# Reshaping a minibinder against a PadR-like regulator

The target is a PadR-like family transcriptional regulator from the Terrabacteria group.

Target sequence: MDAQFKKGILDICVLSILEKKEIYGYGLEMEMASLMDVSGNTLYPLLRRLEKDDYLDTYMHVSEQGRRRKYYRITDKGRSHLKELRKDWKAFKEVADRLIGGDVDE

Starting binder sequence: SLKEELGTLADKLESLIKNDSMGVEDFYKAGMKVIDRLKEIVAADDDDDDDDEELNWAFGRVDYFADRVKKLVREERRRQ

Co-folded model of the target and the binder:
Amino acid sequence: MDAQFKKGILDICVLSILEKKEIYGYGLEMEMASLMDVSGNTLYPLLRRLEKDDYLDTYMHVSEQGRRRKYYRITDKGRSHLKELRKDWKAFKEVADRLIGGDVDE
Amino acid sequence: SLKEELGTLADKLESLIKNDSMGVEDFYKAGMKVIDRLKEIVAADDDDDDDDEELNWAFGRVDYFADRVKKLVREERRRQ
Repeated sequence: MDAQFKKGILDICVLSILEKKEIYGYGLEMEMASLMDVSGNTLYPLLRRLEKDDYLDTYMHVSEQGRRRKYYRITDKGRSHLKELRKDWKAFKEVADRLIGGDVDE
Repeated sequence: SLKEELGTLADKLESLIKNDSMGVEDFYKAGMKVIDRLKEIVAADDDDDDDDEELNWAFGRVDYFADRVKKLVREERRRQ
């Protein structure tokens, strides 16, 4: 498994989830784990970097058990960044499909 | 330690969710026992130290499974 390639995709995945909902850290890990092999050890540094770059921010929300939980929320800057990432991903995917042979119907 | 206890509670809740052989009332009793212990820990905890990210993740994990247990009980009781 190529961790560097995986990290390049994870920004798109995380921001795409946050575009649709605001969520706490472990909840995000479970959303990601349903789709790919990723853990909190990978997600937490990524979330810190995205927050540092202002692509997301955080707020506290009280759980049913009474504890404040940190929620992650995409910013307007993050939405613009996600749009650029999706454009780059689409361009990359077209090239990769042509070169690697992603079409089995030939 | 607190992180260790939270991990144990989360493990218990996760195991309950995966157990297909338990009746709904036994599942509810076991799940609520763990959730009540979690509430005691939360009530006793001083929330002033929110900077411990591992602890916040540990609380998030046990909350996730607690919410799942409660949801499963509500769904199953509606069917009975």

All structures and outcomes here come from computer prediction, not laboratory measurement.

## Helices 2 and 3 beside target Gln65 and Arg67

Grafting aspartate 47 to glutamate and phenylalanine 59 to tryptophan onto the starting binder loosens its predicted grip. Binder Asp47, in a loop, only grazes target Arg68, while Phe59, in helix 3, rests against target Arg67. Tryptophan may be too bulky there, but the design yields no reliable pose to check.

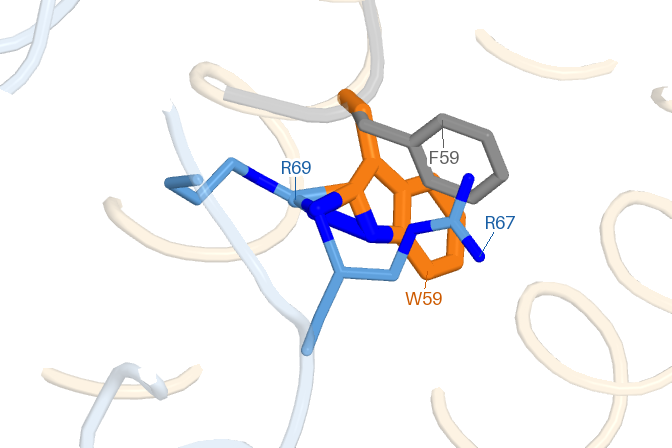
Phenylalanine 59 to tryptophan, with the old side chain gray, the new one orange, and target Arg67 and Arg69 blue. Here and below, any dashes link polar atoms that lie close in one sampled model; only those that persist from model to model count as bonds in the text.

Carrying leucine 38 to tyrosine, the modelled complex appears more stable than the starting one. Both side chains reach from helix 2 to target Gln65, and binder Lys39 now joins them. The broader ring may seat this helix better. This design becomes the running best.

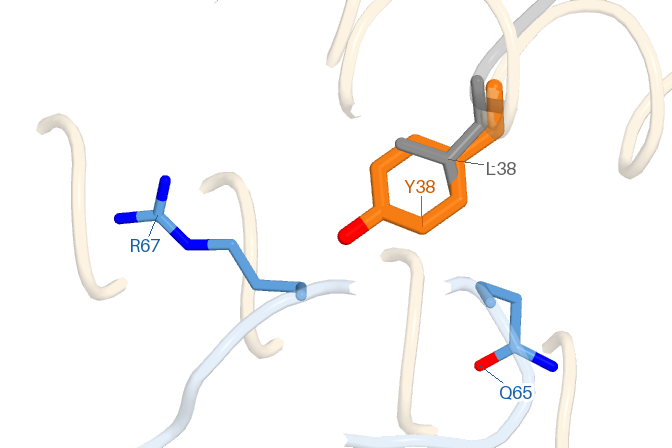
Leucine 38 to tyrosine, beside target Gln65 and Arg67.

With tyrosine 38 to arginine, aspartate 45 to glutamate and phenylalanine 59 to tyrosine present, the binder's hold is expected to loosen. Position 38 shifts from target Gln65 to Arg67, bringing positive charges together. Position 45 loses its salt bridge to that arginine and position 59 its packing, so any of the three could be responsible.

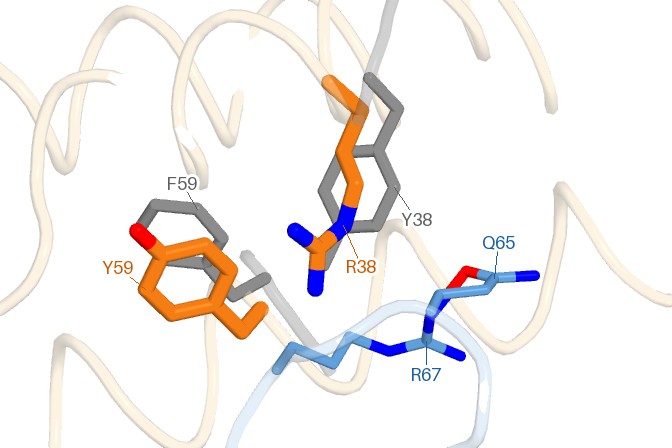
Tyrosine 38 to arginine and phenylalanine 59 to tyrosine, near target Gln65 and Arg67.

## Target Tyr44 and the Gln65 to Arg67 stretch

The variant with phenylalanine 27 to leucine, aspartate 48 to glutamate and glutamate 53 to methionine has higher predicted affinity, and all three carry forward. Positions 27 and 48 have little or no target contact, before or after. Position 53 still meets target Tyr44, whose ring plausibly prefers nonpolar methionine to a carboxylate, although that substitution is not tested alone.

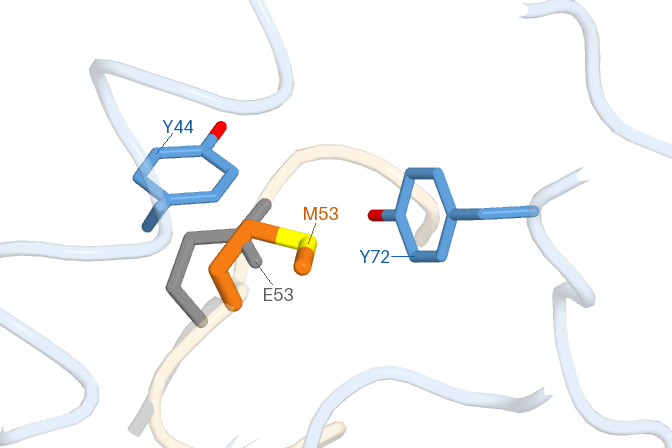
Glutamate 53 to methionine, with target Tyr44 and Tyr72.

The binder bearing phenylalanine 59 to lysine is predicted to stick less well than the running best. Packing against target Arg67 disappears, and that arginine switches its salt bridge from binder Asp45 to Asp63. A ring offers arginine a flat surface, whereas lysine probably repels it.

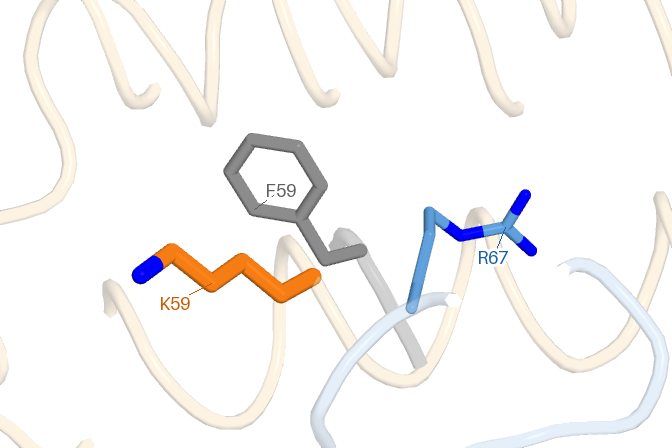
Phenylalanine 59 to lysine, beside target Arg67.

Grafting lysine 39 to glycine onto the running best weakens its computed grip. Lysine lies against target Gln65, and glycine has no side chain to replace that contact. Its flexibility may also destabilize helix 2.

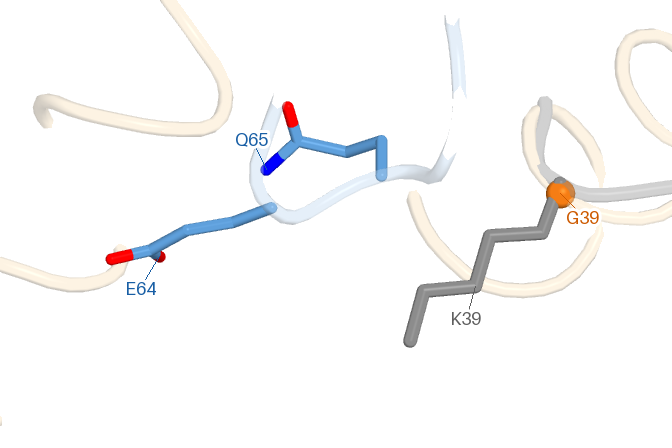
Lysine 39 to glycine, near target Glu64 and Gln65.

Carrying asparagine 56 to serine and phenylalanine 65 to proline, the modelled complex appears far less stable. In the running best, binder Asn56 hydrogen-bonds to target Arg67 and binder Phe65 brushes target Tyr26. The new design cannot be placed with confidence. Proline, lacking a backbone amide hydrogen, may disrupt helix 3.

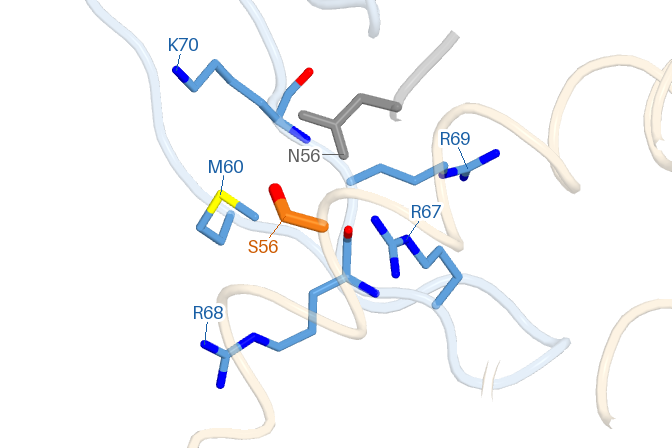
Asparagine 56 to serine, overlaid on the earlier pose, with target Met60 and Arg67 through Lys70.

With valine 42 to aspartate, alanine 43 to proline and methionine 53 to phenylalanine present, the hold is predicted to tighten. Binder Phe53 covers target Gly40 and Asn41 as well as Tyr44. Position 42 gives up packing against target Gly66 and Arg67 and, like Pro43, only skims the arginine, which gains backbone hydrogen bonds with binder Tyr38 and Ile41. These gains apparently outweigh several lost salt bridges, and the design becomes the running best.

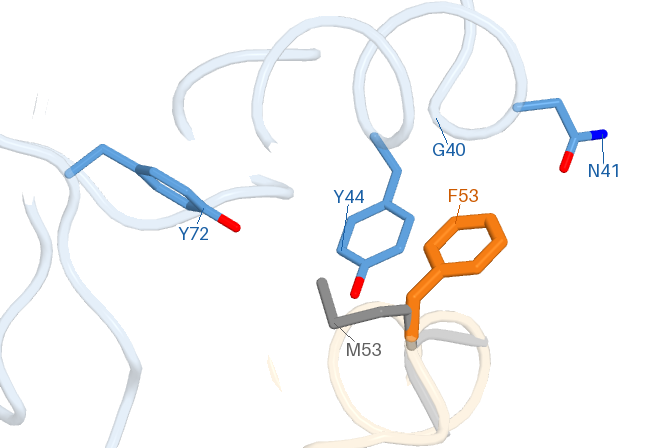
Methionine 53 to phenylalanine, with target Gly40, Asn41, Tyr44 and Tyr72.

The variant with lysine 39 to valine, phenylalanine 65 to aspartate and lysine 70 to glutamate has much lower predicted affinity. Both lysines previously meet target Gln65, Lys70 through a hydrogen bond. No dependable pose emerges, but losing them and placing an acid near target Glu64 could both be costly.

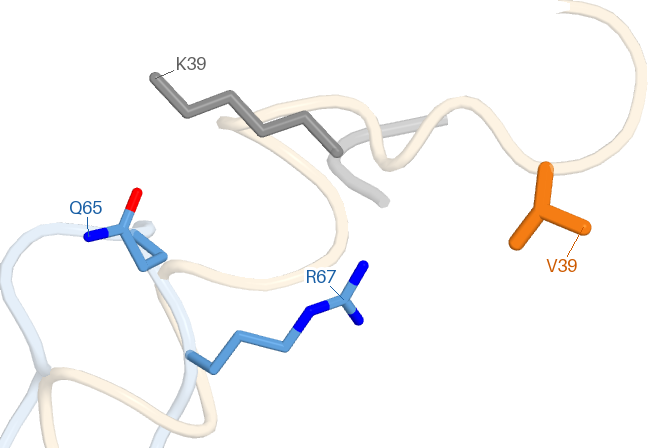
Lysine 39 to valine, overlaid on the earlier pose, near target Gln65 and Arg67.

## Along the face of helix 3

The binder bearing phenylalanine 53 to aspartate, asparagine 56 to serine and aspartate 67 to serine is expected to stick less well. The serines make hydrogen bonds with target Arg69, Glu64 and Gln65, but binder Asp53 reaches only target Tyr44. The polar contacts seem not to repay the loss of the ring.

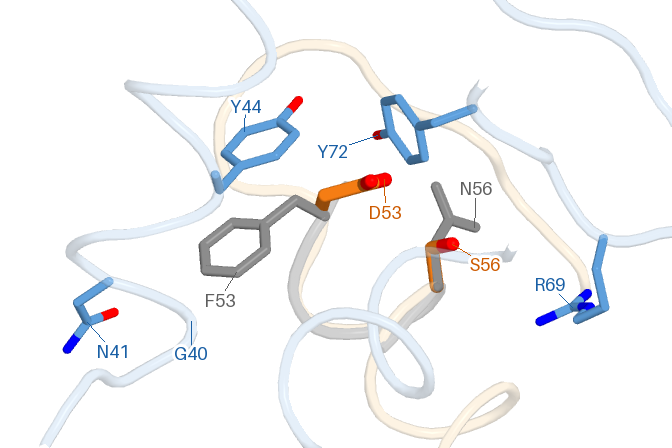
Phenylalanine 53 to aspartate and asparagine 56 to serine, with target Gly40, Asn41, Tyr44 and Arg69.

Grafting tyrosine 38 to alanine, phenylalanine 53 to glutamine and aspartate 67 to histidine onto the running best loosens its modelled grip. Alanine loses target Gln65 and Arg67, and glutamine keeps only target Tyr44. Histidine replaces a like-charge pairing with a hydrogen bond to target Glu64, apparently too little to offset two missing aromatic rings.

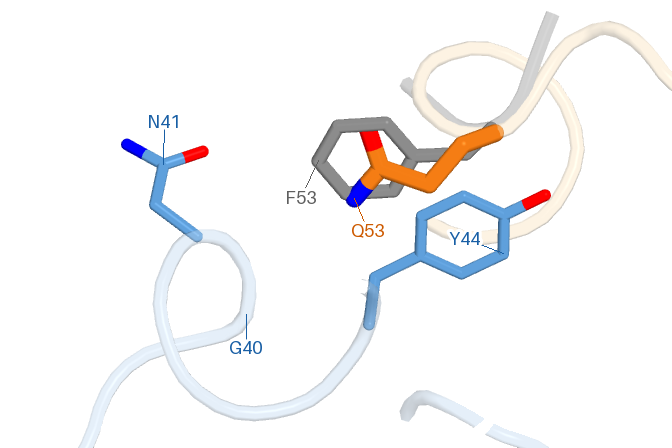
Phenylalanine 53 to glutamine, with target Gly40, Asn41 and Tyr44.

Carrying aspartate 47 to threonine and phenylalanine 53 to tyrosine, the predicted complex appears about as stable as the running best, which stays in place. Threonine just reaches target Arg69. Tyrosine preserves the ring's contacts and adds a hydrogen bond to the backbone of target Asn41, suggesting that the ring matters more than the extra bond.

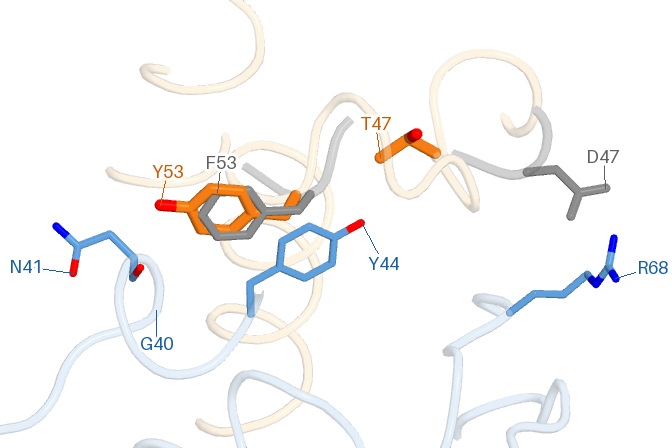
Phenylalanine 53 to tyrosine and aspartate 47 to threonine, with target Gly40, Asn41, Tyr44 and Arg68.

With aspartate 42 to tyrosine, phenylalanine 53 to valine and glycine 60 to tryptophan present, the hold is expected to loosen sharply. Where glycine makes only glancing contacts, tryptophan presses against target Tyr24, Gly25, Arg69 and Lys70. However, valine retains only target Tyr44, and target Arg67 trades backbone hydrogen bonds with binder Tyr38 and Ile41 for one with Tyr42. The added bulk may displace neighboring contacts.

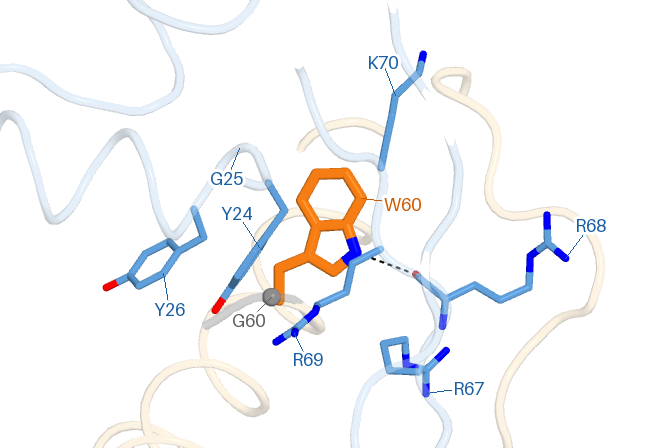
Glycine 60 to tryptophan, among target Tyr24 through Tyr26 and Arg67 through Lys70.

The variant with glutamate 54 to histidine, arginine 61 to tryptophan and tyrosine 64 to phenylalanine has far lower computed affinity. Beforehand, Glu54 grazes target Asn41, while Arg61 and Tyr64 lie against target Tyr26, with Tyr64 also reaching target Met30. Without a trustworthy new pose, the contacts cannot explain the drop.

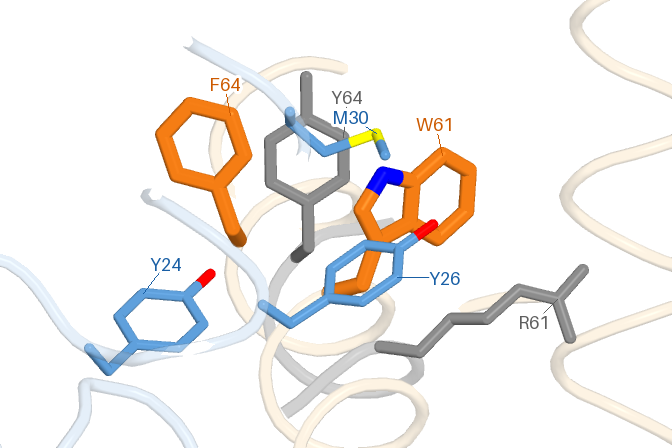
Tyrosine 64 to phenylalanine and arginine 61 to tryptophan, overlaid on the earlier pose, with target Tyr24, Tyr26 and Met30.

## Around target Arg69

The binder bearing aspartate 51 to lysine and asparagine 56 to aspartate is predicted to stick better, and becomes the running best. Position 51 makes no lasting target contact either way. Position 56 turns a faint contact with target Arg69 into a salt bridge, while binder Asp63 loses its own. The new pairing may be better placed, though the lysine could also contribute.

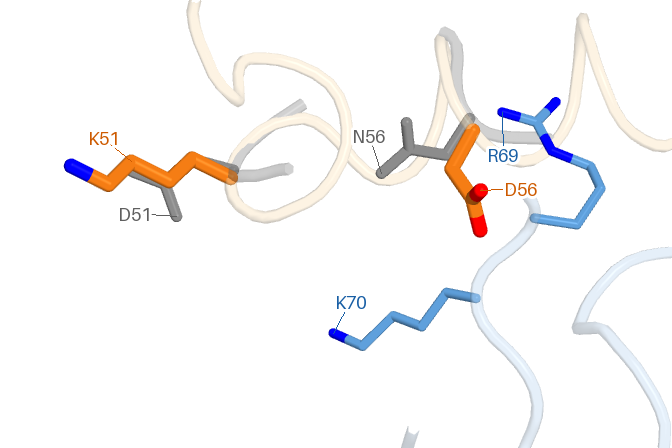
Asparagine 56 to aspartate and aspartate 51 to lysine, with target Arg69 and Lys70.

Grafting lysine 39 to leucine, proline 43 to aspartate and aspartate 56 to phenylalanine onto the running best greatly loosens its predicted grip. Position 56 abandons the salt bridge for target Tyr44. Binder Asp43 settles against target Arg67, but Phe59 loses that contact, and packing from positions 38 and 39 against target Gln65 fades. These losses probably add up.

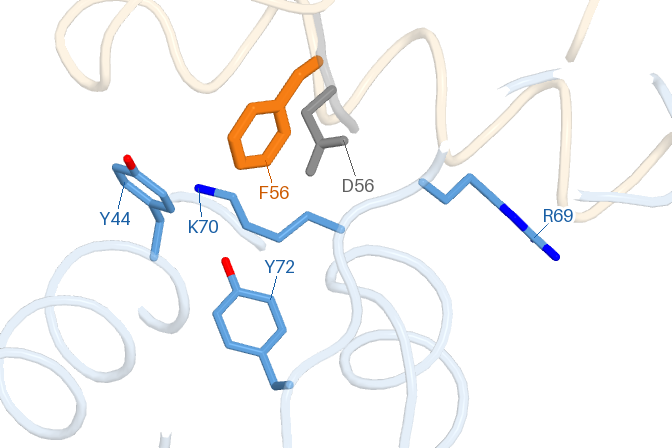
Aspartate 56 to phenylalanine, with target Tyr44, Arg69, Lys70 and Tyr72.

## The whole interface

The best design overall carries Leu27, Tyr38, Asp42, Pro43, Glu48, Lys51, Phe53 and Asp56, and is predicted to bind far better than the start.

Final binder sequence: SLKEELGTLADKLESLIKNDSMGVEDLYKAGMKVIDRYKEIDPADDDEDDKDFELDWAFGRVDYFADRVKKLVREERRRQ

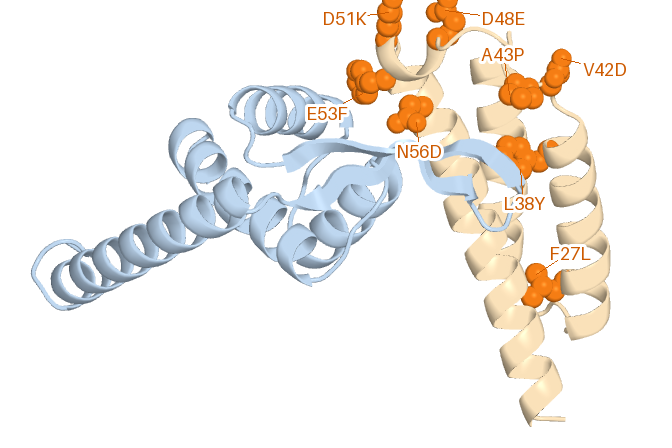
The final complex, with the target pale blue, the binder pale orange and side chains that differ from the start as orange spheres.

The predictions favor binder Tyr38 and Lys39 against target Gln65, and binder Phe59 against target Arg67, each supported by a single substitution. Combined substitutions suggest an aromatic ring at position 53, spanning target Gly40, Asn41 and Tyr44, and an acid at 56 facing target Arg69. Binder Trp57, never varied, hydrogen-bonds to target Glu29 and joins Arg61, Tyr64 and Phe65 in providing large side chains around target Tyr26.

The predictions disfavor glycine at binder position 39 and lysine at 59. Less directly, they argue against small or acidic side chains at 53, bulk at 60, proline within helix 3, and changing several partners of target Tyr26 at once.